# Reading an interface on an Anaeramoeba cofilin, one edit at a time

Target, a cofilin/actin-depolymerizing factor from *Anaeramoeba ignava* (possibly one domain of it): MDAGIRAEDECIKKFNEFKMGNSISYLIYRLSDDLKRIIIEKIGEKEETFEDFVSSFPDESCRYGVYCVNYEIDDGSKRSKIVFFSWNPEKAPTKEKMLFASSRSNFKKQLVGLSVEFAVSDKNEFMIENVIEKVTSKFK

Binder, an 88-residue minibinder and the first template: GSYELTVVWKEPFYVPAFIALIQDYRAKNPELAAQPVEFKGKGKTLTITNKSRILMLFIVEVLEELVEEVVDPKAMKKLLKKYKKALQ

Backbone model:
């Protein structure tokens, strides 16, 4: 069940470009000002880093994000997994947190190819090492 | 041995949205995830029944932050104050 919030078509289009190409390093999504749609806030350029991605998440508002994580498994094989981020900081308005929680499942379904969700509310936990641990615990 | 709270929201979309918020909280807390909670939603009305004092405190605190989104904020503030006192 969701609150009737709809993702703009561009959200899905850019996700597919991010997934299938190499020109987009990440995407940041937010709610529109009228709280009725999920929209793209930022498209990460190819050279941007994970630190640039983390910096894009504001302290006072909720966001979703996608980032492609590269890691190595026990036999030395390299893997890439698309991770969905749910950013819900303490300072975000409770109404916004509620709307993000209710919209998450339906929005994720539209982003075909997500591997893992990383829920985070504090920049201290928003570290690449923690993301890789989450990915490797699921796919080992 | 159960706690019950009924909320009448200004708009029907608040019902599934508030449920989602509560379920996210339960998922992050293993002890709460194991305990049953009942949601009865119809239109703008949501009734929550559960046995957990901790969950009920969370619901009350979140609802205080959302009190202007209910049909009668004054009555709800009064009720929530009574719940917080009783749940200490």

Proteins of this family bind actin and help to remodel its filaments. The site used here centers on a target helix running from Thr94 to Arg104, with loop residues nearby, including Met1 to Ala3 and Asp34 to Lys36. It mixes positive charge (Lys95, Lys97, Arg104) with greasy or small surface (Met98, Leu99, Ala101, Ser102).

The binder meets it with two helices. From helix 1, Phe13, Tyr14, Ala17, Phe18, Ala20, Leu21 and Asp24 face the target; from helix 3, Glu65, Leu66 and Glu69 do.

The structures are computer models, and each effect on binding is a prediction scored from them, not a laboratory measurement.

Each step makes one edit to the template, the best design so far. An edit that outperforms the template is kept and becomes part of it; any other is dropped. Try to answer each question before reading on.

## Alanine 17 to glutamine

Ala17, on binder helix 1, rests against the target's Met98. What happens when a longer, polar side chain takes its place?

The edit underperforms in silico, and the template stays as it is. The model no longer settles on a trustworthy placement for Gln17, so its new contacts can't be read. A likely reason is size and polarity: glutamine is bulkier than alanine and less at home beside a greasy methionine.

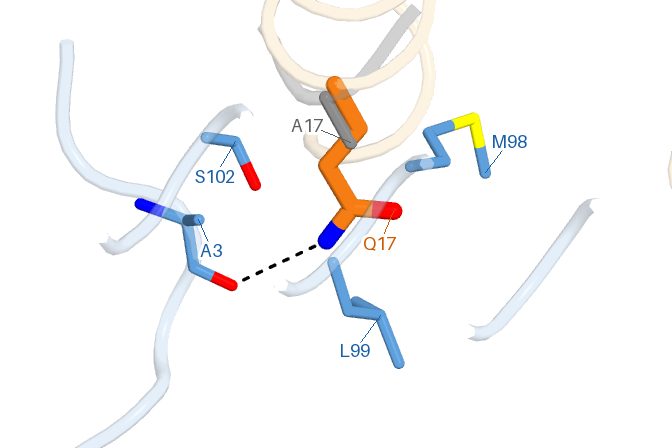
Alanine 17 to glutamine, with the old side chain in gray, the new one in orange and target residues Ala3, Met98, Leu99 and Ser102 in blue. In every panel, a dashed line is a polar contact in that particular model; the text follows the consensus of the predictions, so the two can differ.

## Aspartate 24 to phenylalanine

Asp24, further along helix 1, forms a salt bridge with the target's Arg104. Can an uncharged aromatic ring replace it?

Predicted affinity hardly moves, so the template keeps Asp24. Phe24 gives up the salt bridge and only grazes Ala101. The contacts don't show what makes up for the lost charge pairing.

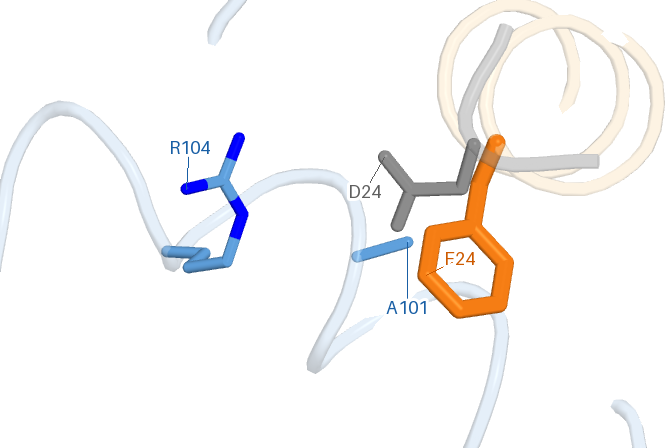
Aspartate 24 to phenylalanine, shown with target residues Ala101 and Arg104.

## Glutamate 65 to tyrosine

Glu65, on helix 3, hydrogen-bonds to the target's Thr94 and packs against it. Would tyrosine, which is larger but can also hydrogen-bond, serve as well?

It underperforms in silico by a wide margin, and Glu65 remains. No reliable placement emerges for Tyr65. The bulky ring probably fits poorly where a smaller acid sat.

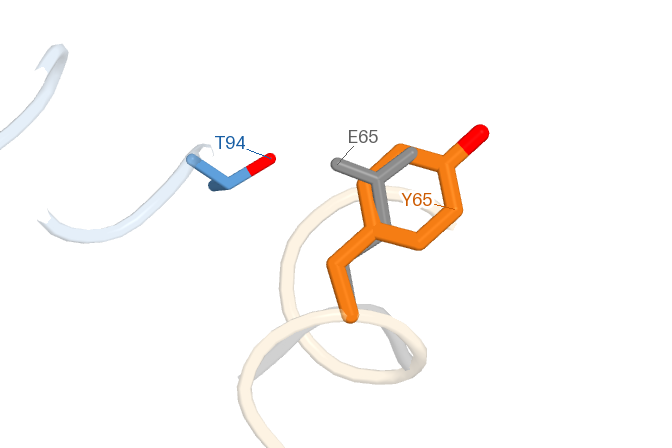
Glutamate 65 to tyrosine, with the variant laid onto the earlier design's pose beside target residue Thr94.

## Aspartate 24 to glutamine

Return to Asp24 and its salt bridge with the target's Arg104. What if the replacement is polar but carries no charge?

Predicted affinity falls, and the template is unchanged. Gln24 makes only a slight contact with Ala101. Losing the charge pair may contribute, but phenylalanine loses it too and holds level, so that can't be the whole story.

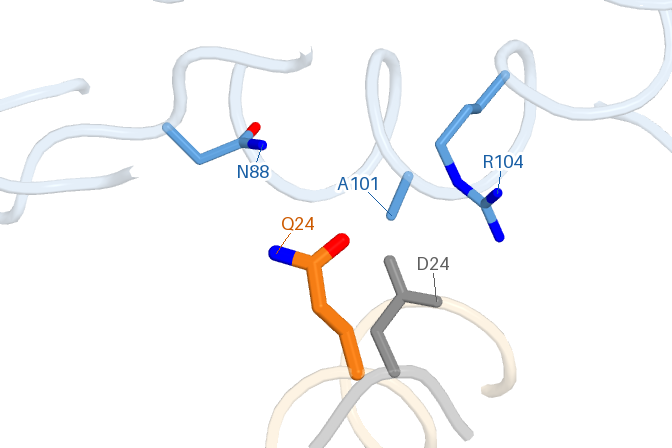
Aspartate 24 to glutamine, shown with target residues Asn88, Ala101 and Arg104.

## Leucine 66 to lysine

Leu66, on helix 3, packs against the target's Thr94, Lys95 and Met98. How does a positively charged side chain fare there?

Predicted affinity falls steeply, so leucine stays. The model gives no dependable position for Lys66. The probable cause is that a greasy contact is replaced by a positive charge in a neighborhood that already contains Lys95.

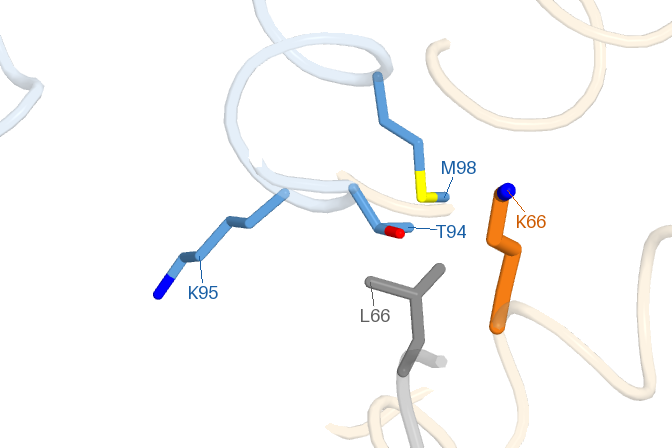
Leucine 66 to lysine, shown with target residues Thr94, Lys95 and Met98.

## Tryptophan 9 to phenylalanine

Trp9 lies in a binder loop and has no steady contact with the target. Does trimming it to a smaller aromatic matter?

In silico, the edited design performs on a par with the template, which keeps Trp9. Phe9 doesn't contact the target steadily either. One aromatic replaces another away from the interface, which fits the lack of change.

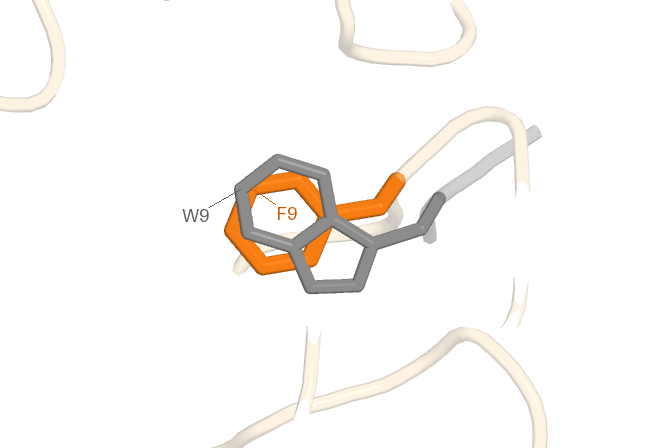
Tryptophan 9 to phenylalanine, at a position with no target residue close enough to be drawn.

## Phenylalanine 13 to arginine

Phe13, on helix 1, packs against the target's Ala3 and Leu99. What follows if this greasy ring becomes a long, charged side chain?

The edit outperforms the template in silico by a wide margin, and Arg13 is carried forward. It still packs on Ala3 but gives up Leu99, and its side chain hydrogen-bonds to the backbone of Leu35. That new polar contact, which phenylalanine's side chain can't make, is a plausible source of the gain.

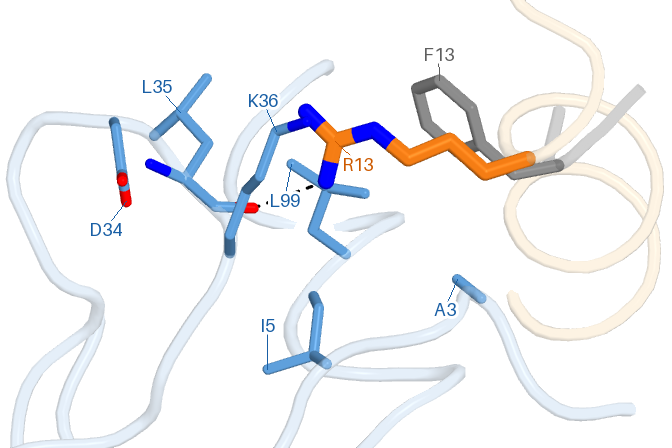
Phenylalanine 13 to arginine, shown with target residues Ala3, Ile5, Asp34, Leu35, Lys36 and Leu99.

## Tyrosine 14 to aspartate

With Arg13 in the template, look next door. Tyr14 hydrogen-bonds to the target's Lys95 and packs on both Lys95 and Met98. Could a negative charge facing that lysine do better?

It underperforms in silico, so Tyr14 stays. Asp14 does form a salt bridge with Lys95 and still touches Met98, while Pro16 of the binder loses its contact with the target's Asp2. The likely cost is tyrosine's large aromatic surface, which the small acid can't replace.

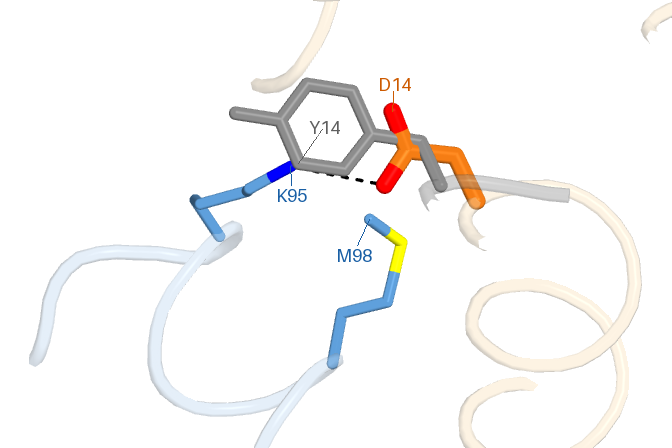
Tyrosine 14 to aspartate, shown with target residues Lys95 and Met98.

## Alanine 20 to aspartate

Ala20, on helix 1, packs against the target's Ala101 and Ser102. Does this snug spot accept a small acid?

Predicted affinity falls, and alanine is retained. Asp20 touches the same two residues, so the contact list alone doesn't explain the drop. The added size and charge in a tight place may be to blame.

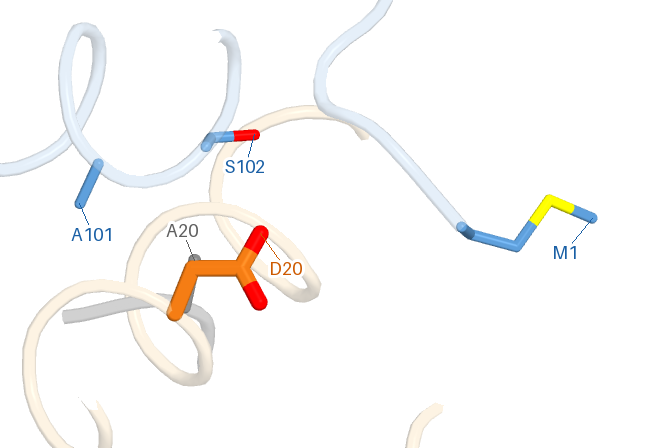
Alanine 20 to aspartate, shown with target residues Met1, Ala101 and Ser102.

## Glutamate 65 to aspartate

Glu65 still hydrogen-bonds to the target's Thr94 and packs on it. What if the acid is kept but shortened?

The two designs come out about even in silico, and the template keeps glutamate. Asp65 preserves both the hydrogen bond and the packing, while Tyr14 of the binder picks up a contact with Leu99. Similar size and the same charge probably explain why the swap is tolerated.

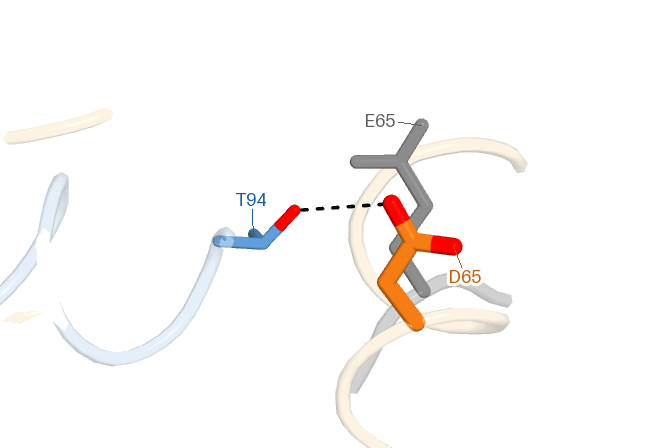
Glutamate 65 to aspartate, shown with target residue Thr94.

## Tyrosine 3 to phenylalanine

Tyr3 sits on the binder's first strand, without steady target contact. Can removing its hydroxyl group matter from there?

This edit outperforms the template in silico, and Phe3 joins Arg13 in it. Phe3 doesn't contact the target steadily either. Elsewhere, the binder's Tyr14 gains packing on Leu99, while Phe18 loses its packing on Met98. These mixed shifts don't establish why the design improves.

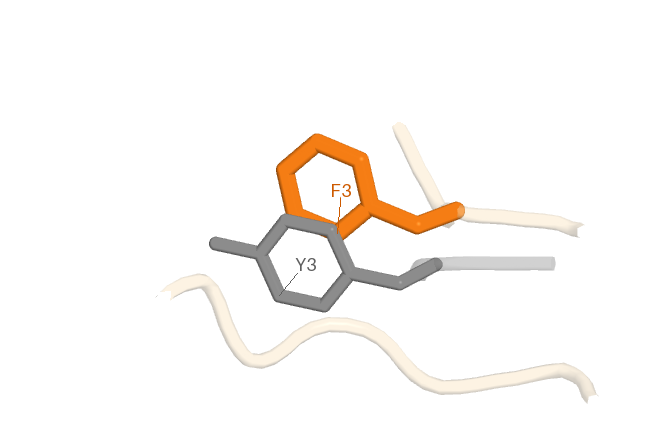
Tyrosine 3 to phenylalanine, at a position with no target residue close enough to be drawn.

## Lysine 42 to aspartate

Lys42, on the binder's second strand, also lacks steady target contact. What does reversing its charge do?

Predicted affinity falls, so lysine stays. Asp42 remains out of contact, and Phe18 regains its packing on the target's Met98. Nothing in the contacts accounts for the loss.

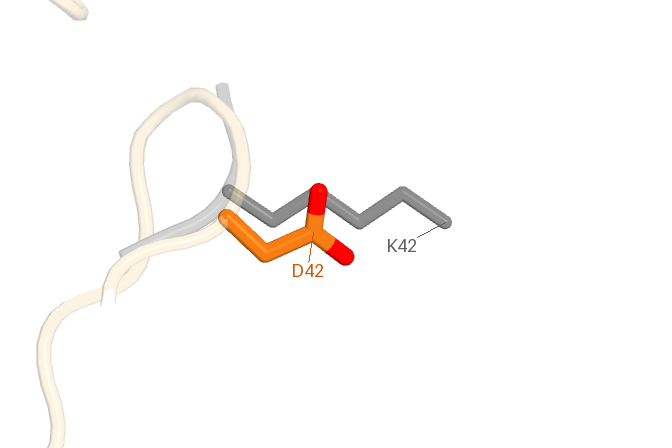
Lysine 42 to aspartate, at a position with no target residue close enough to be drawn.

## Alanine 17 to methionine

Ala17 still packs on the target's Met98. Glutamine has been tried here; would a long but greasy side chain suit the spot better?

It underperforms in silico by a wide margin, and the template holds. Met17 reaches Ala3, Met98, Leu99 and Ser102, and Phe18 regains Met98. But Arg13 loses its hydrogen bond to Leu35, Tyr14 loses Leu99, and Pro16 trades Asp2 for Met1. The larger side chain probably disturbs its neighbors, so its own extra contacts don't pay off.

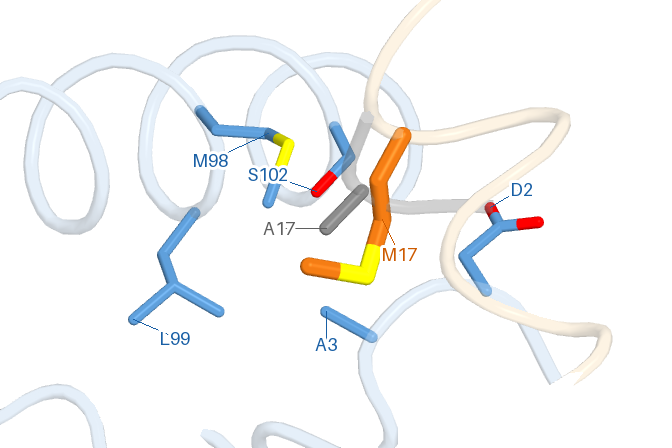
Alanine 17 to methionine, shown with target residues Asp2, Ala3, Met98, Leu99 and Ser102.

## Phenylalanine 18 to tryptophan

In the current template, Phe18 on helix 1 only skims the target's Met98. Can a larger aromatic make more of that contact?

Predicted affinity falls, and Phe18 stays. Trp18 has the same marginal touch on Met98, so the extra bulk brings no visible benefit. The contacts leave the decline unexplained.

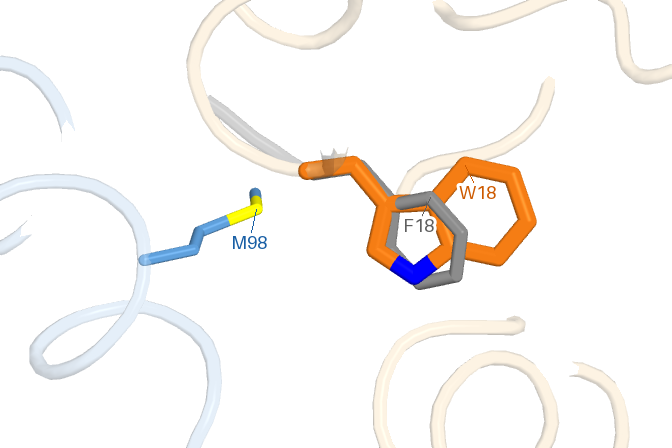
Phenylalanine 18 to tryptophan, shown with target residue Met98.

## Leucine 21 to asparagine

Leu21, on helix 1, packs against the target's Lys97 and Met98. What if it becomes polar?

The edited design underperforms in silico by a wide margin, so leucine is kept. Asn21 still packs on Met98 but no longer on Lys97. A shorter, polar side chain is probably a poor substitute for leucine's greasy surface.

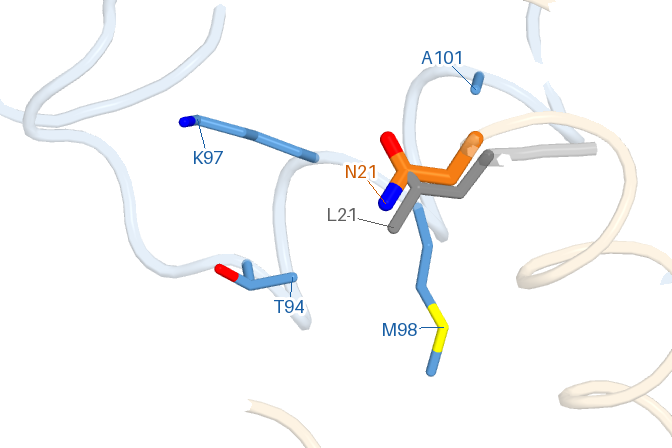
Leucine 21 to asparagine, shown with target residues Thr94, Lys97, Met98 and Ala101.

## Alanine 20 to phenylalanine

Ala20 packs on the target's Ala101 and Ser102, and aspartate has been tried in its place. Does a large greasy ring do better?

Predicted affinity drops sharply, and the template is unchanged. Phe20 keeps both contacts and adds Met1, while Phe18 packs on Met98 again. More contact doesn't help here, perhaps because the ring is too big for the space.

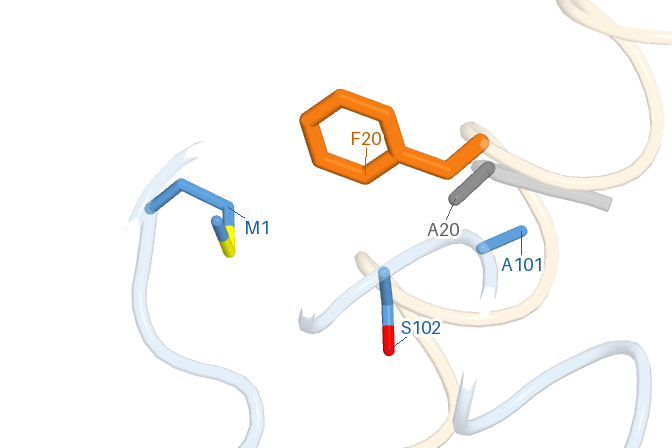
Alanine 20 to phenylalanine, shown with target residues Met1, Ala101 and Ser102.

## Alanine 20 to lysine

At the same alanine, beside the target's Ala101 and Ser102, how does a long, positive side chain behave?

It falls far short of the template in silico, and Ala20 survives again. Lys20 keeps Ala101 but loses Ser102, and its charge sits close to the like charge of Arg104. Asp24 loses its salt bridge with Arg104, Leu21 loses Lys97, and Pro16 loses Asp2; only Phe18 gains, on Met98. Repulsion between like charges, on top of added bulk, is a reasonable explanation.

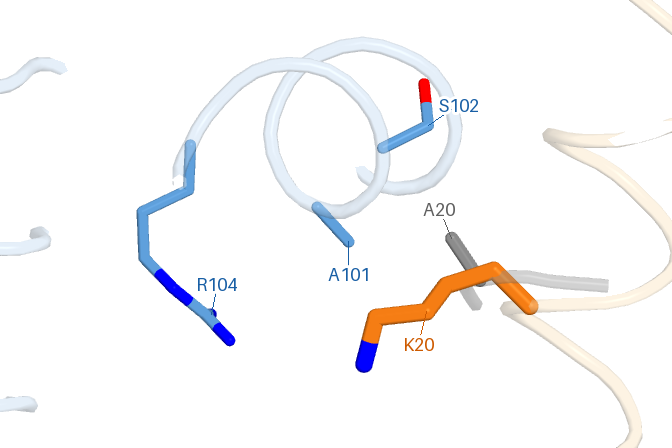
Alanine 20 to lysine, shown with target residues Ala101, Ser102 and Arg104.

## Aspartate 24 to glutamate

Asp24 pairs with the target's Arg104. If the charge stays but the side chain grows slightly longer, does anything change?

Predicted affinity is essentially level, so aspartate remains. Glu24 keeps the salt bridge and adds packing on Ala101 and Arg104. Keeping the negative charge probably makes the swap acceptable, though the added packing brings no predicted gain.

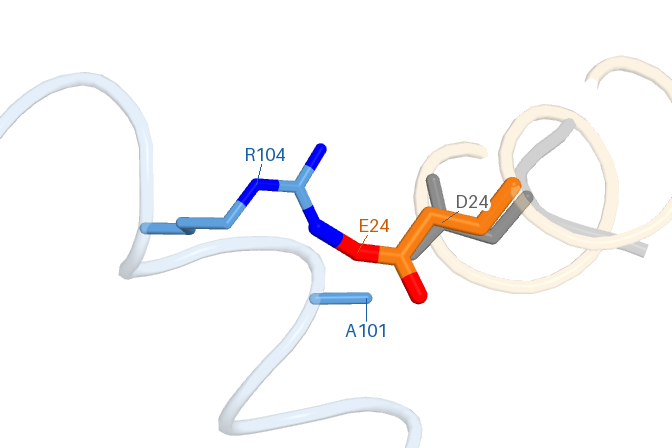
Aspartate 24 to glutamate, shown with target residues Ala101 and Arg104.

## The design that emerges

The overall best is the template with two edits, phenylalanine 13 to arginine and tyrosine 3 to phenylalanine. It outperforms the starting design in silico by a wide margin, and its modeled interface is confident.

Best design: GSFELTVVWKEPRYVPAFIALIQDYRAKNPELAAQPVEFKGKGKTLTITNKSRILMLFIVEVLEELVEEVVDPKAMKKLLKKYKKALQ

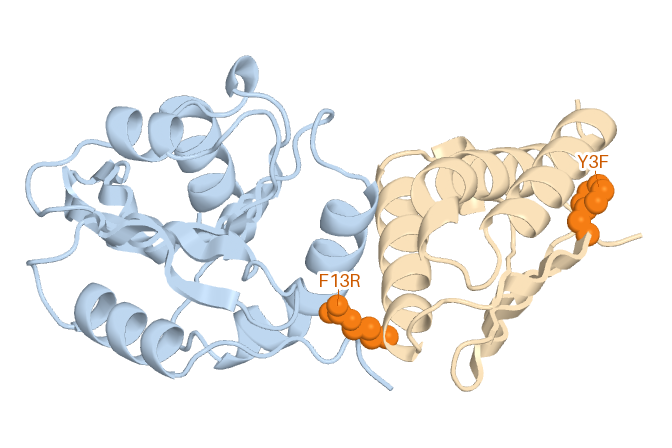
The whole final complex, with the target in pale blue, the binder in pale orange and the side chains that differ from the start as orange spheres.

## What this target wants from a binder

The predictions favor small side chains where helix 1 runs close to the target. Alanine at 17 and 20 beats every larger replacement tried, whether greasy, polar or charged, even when the newcomer gains contacts.

They favor leucine at 21 and 66, against Met98 and its neighbors. Asparagine at 21 and lysine at 66 are both costly. Tyrosine suits position 14, where it combines aromatic packing with a hydrogen bond to Lys95; a salt bridge alone doesn't match it.

At position 65, beside Thr94, a compact acid works: glutamate and aspartate perform alike, while tyrosine does badly. At 24, either acid can pair with Arg104, but phenylalanine also holds level, so the salt bridge looks useful rather than essential. Glu69 pairs with Lys95 as well, though no edit tests it.

Arginine at 13 is the clearest gain, probably through its reach to the backbone of Leu35, although phenylalanine is the only alternative compared. Avoid adding positive charge near Lys95 or Arg104, and don't take a longer contact list as proof of better binding.

Finally, positions away from the interface can still count. Phenylalanine at 3 helps and aspartate at 42 hurts, for reasons the contacts don't reveal.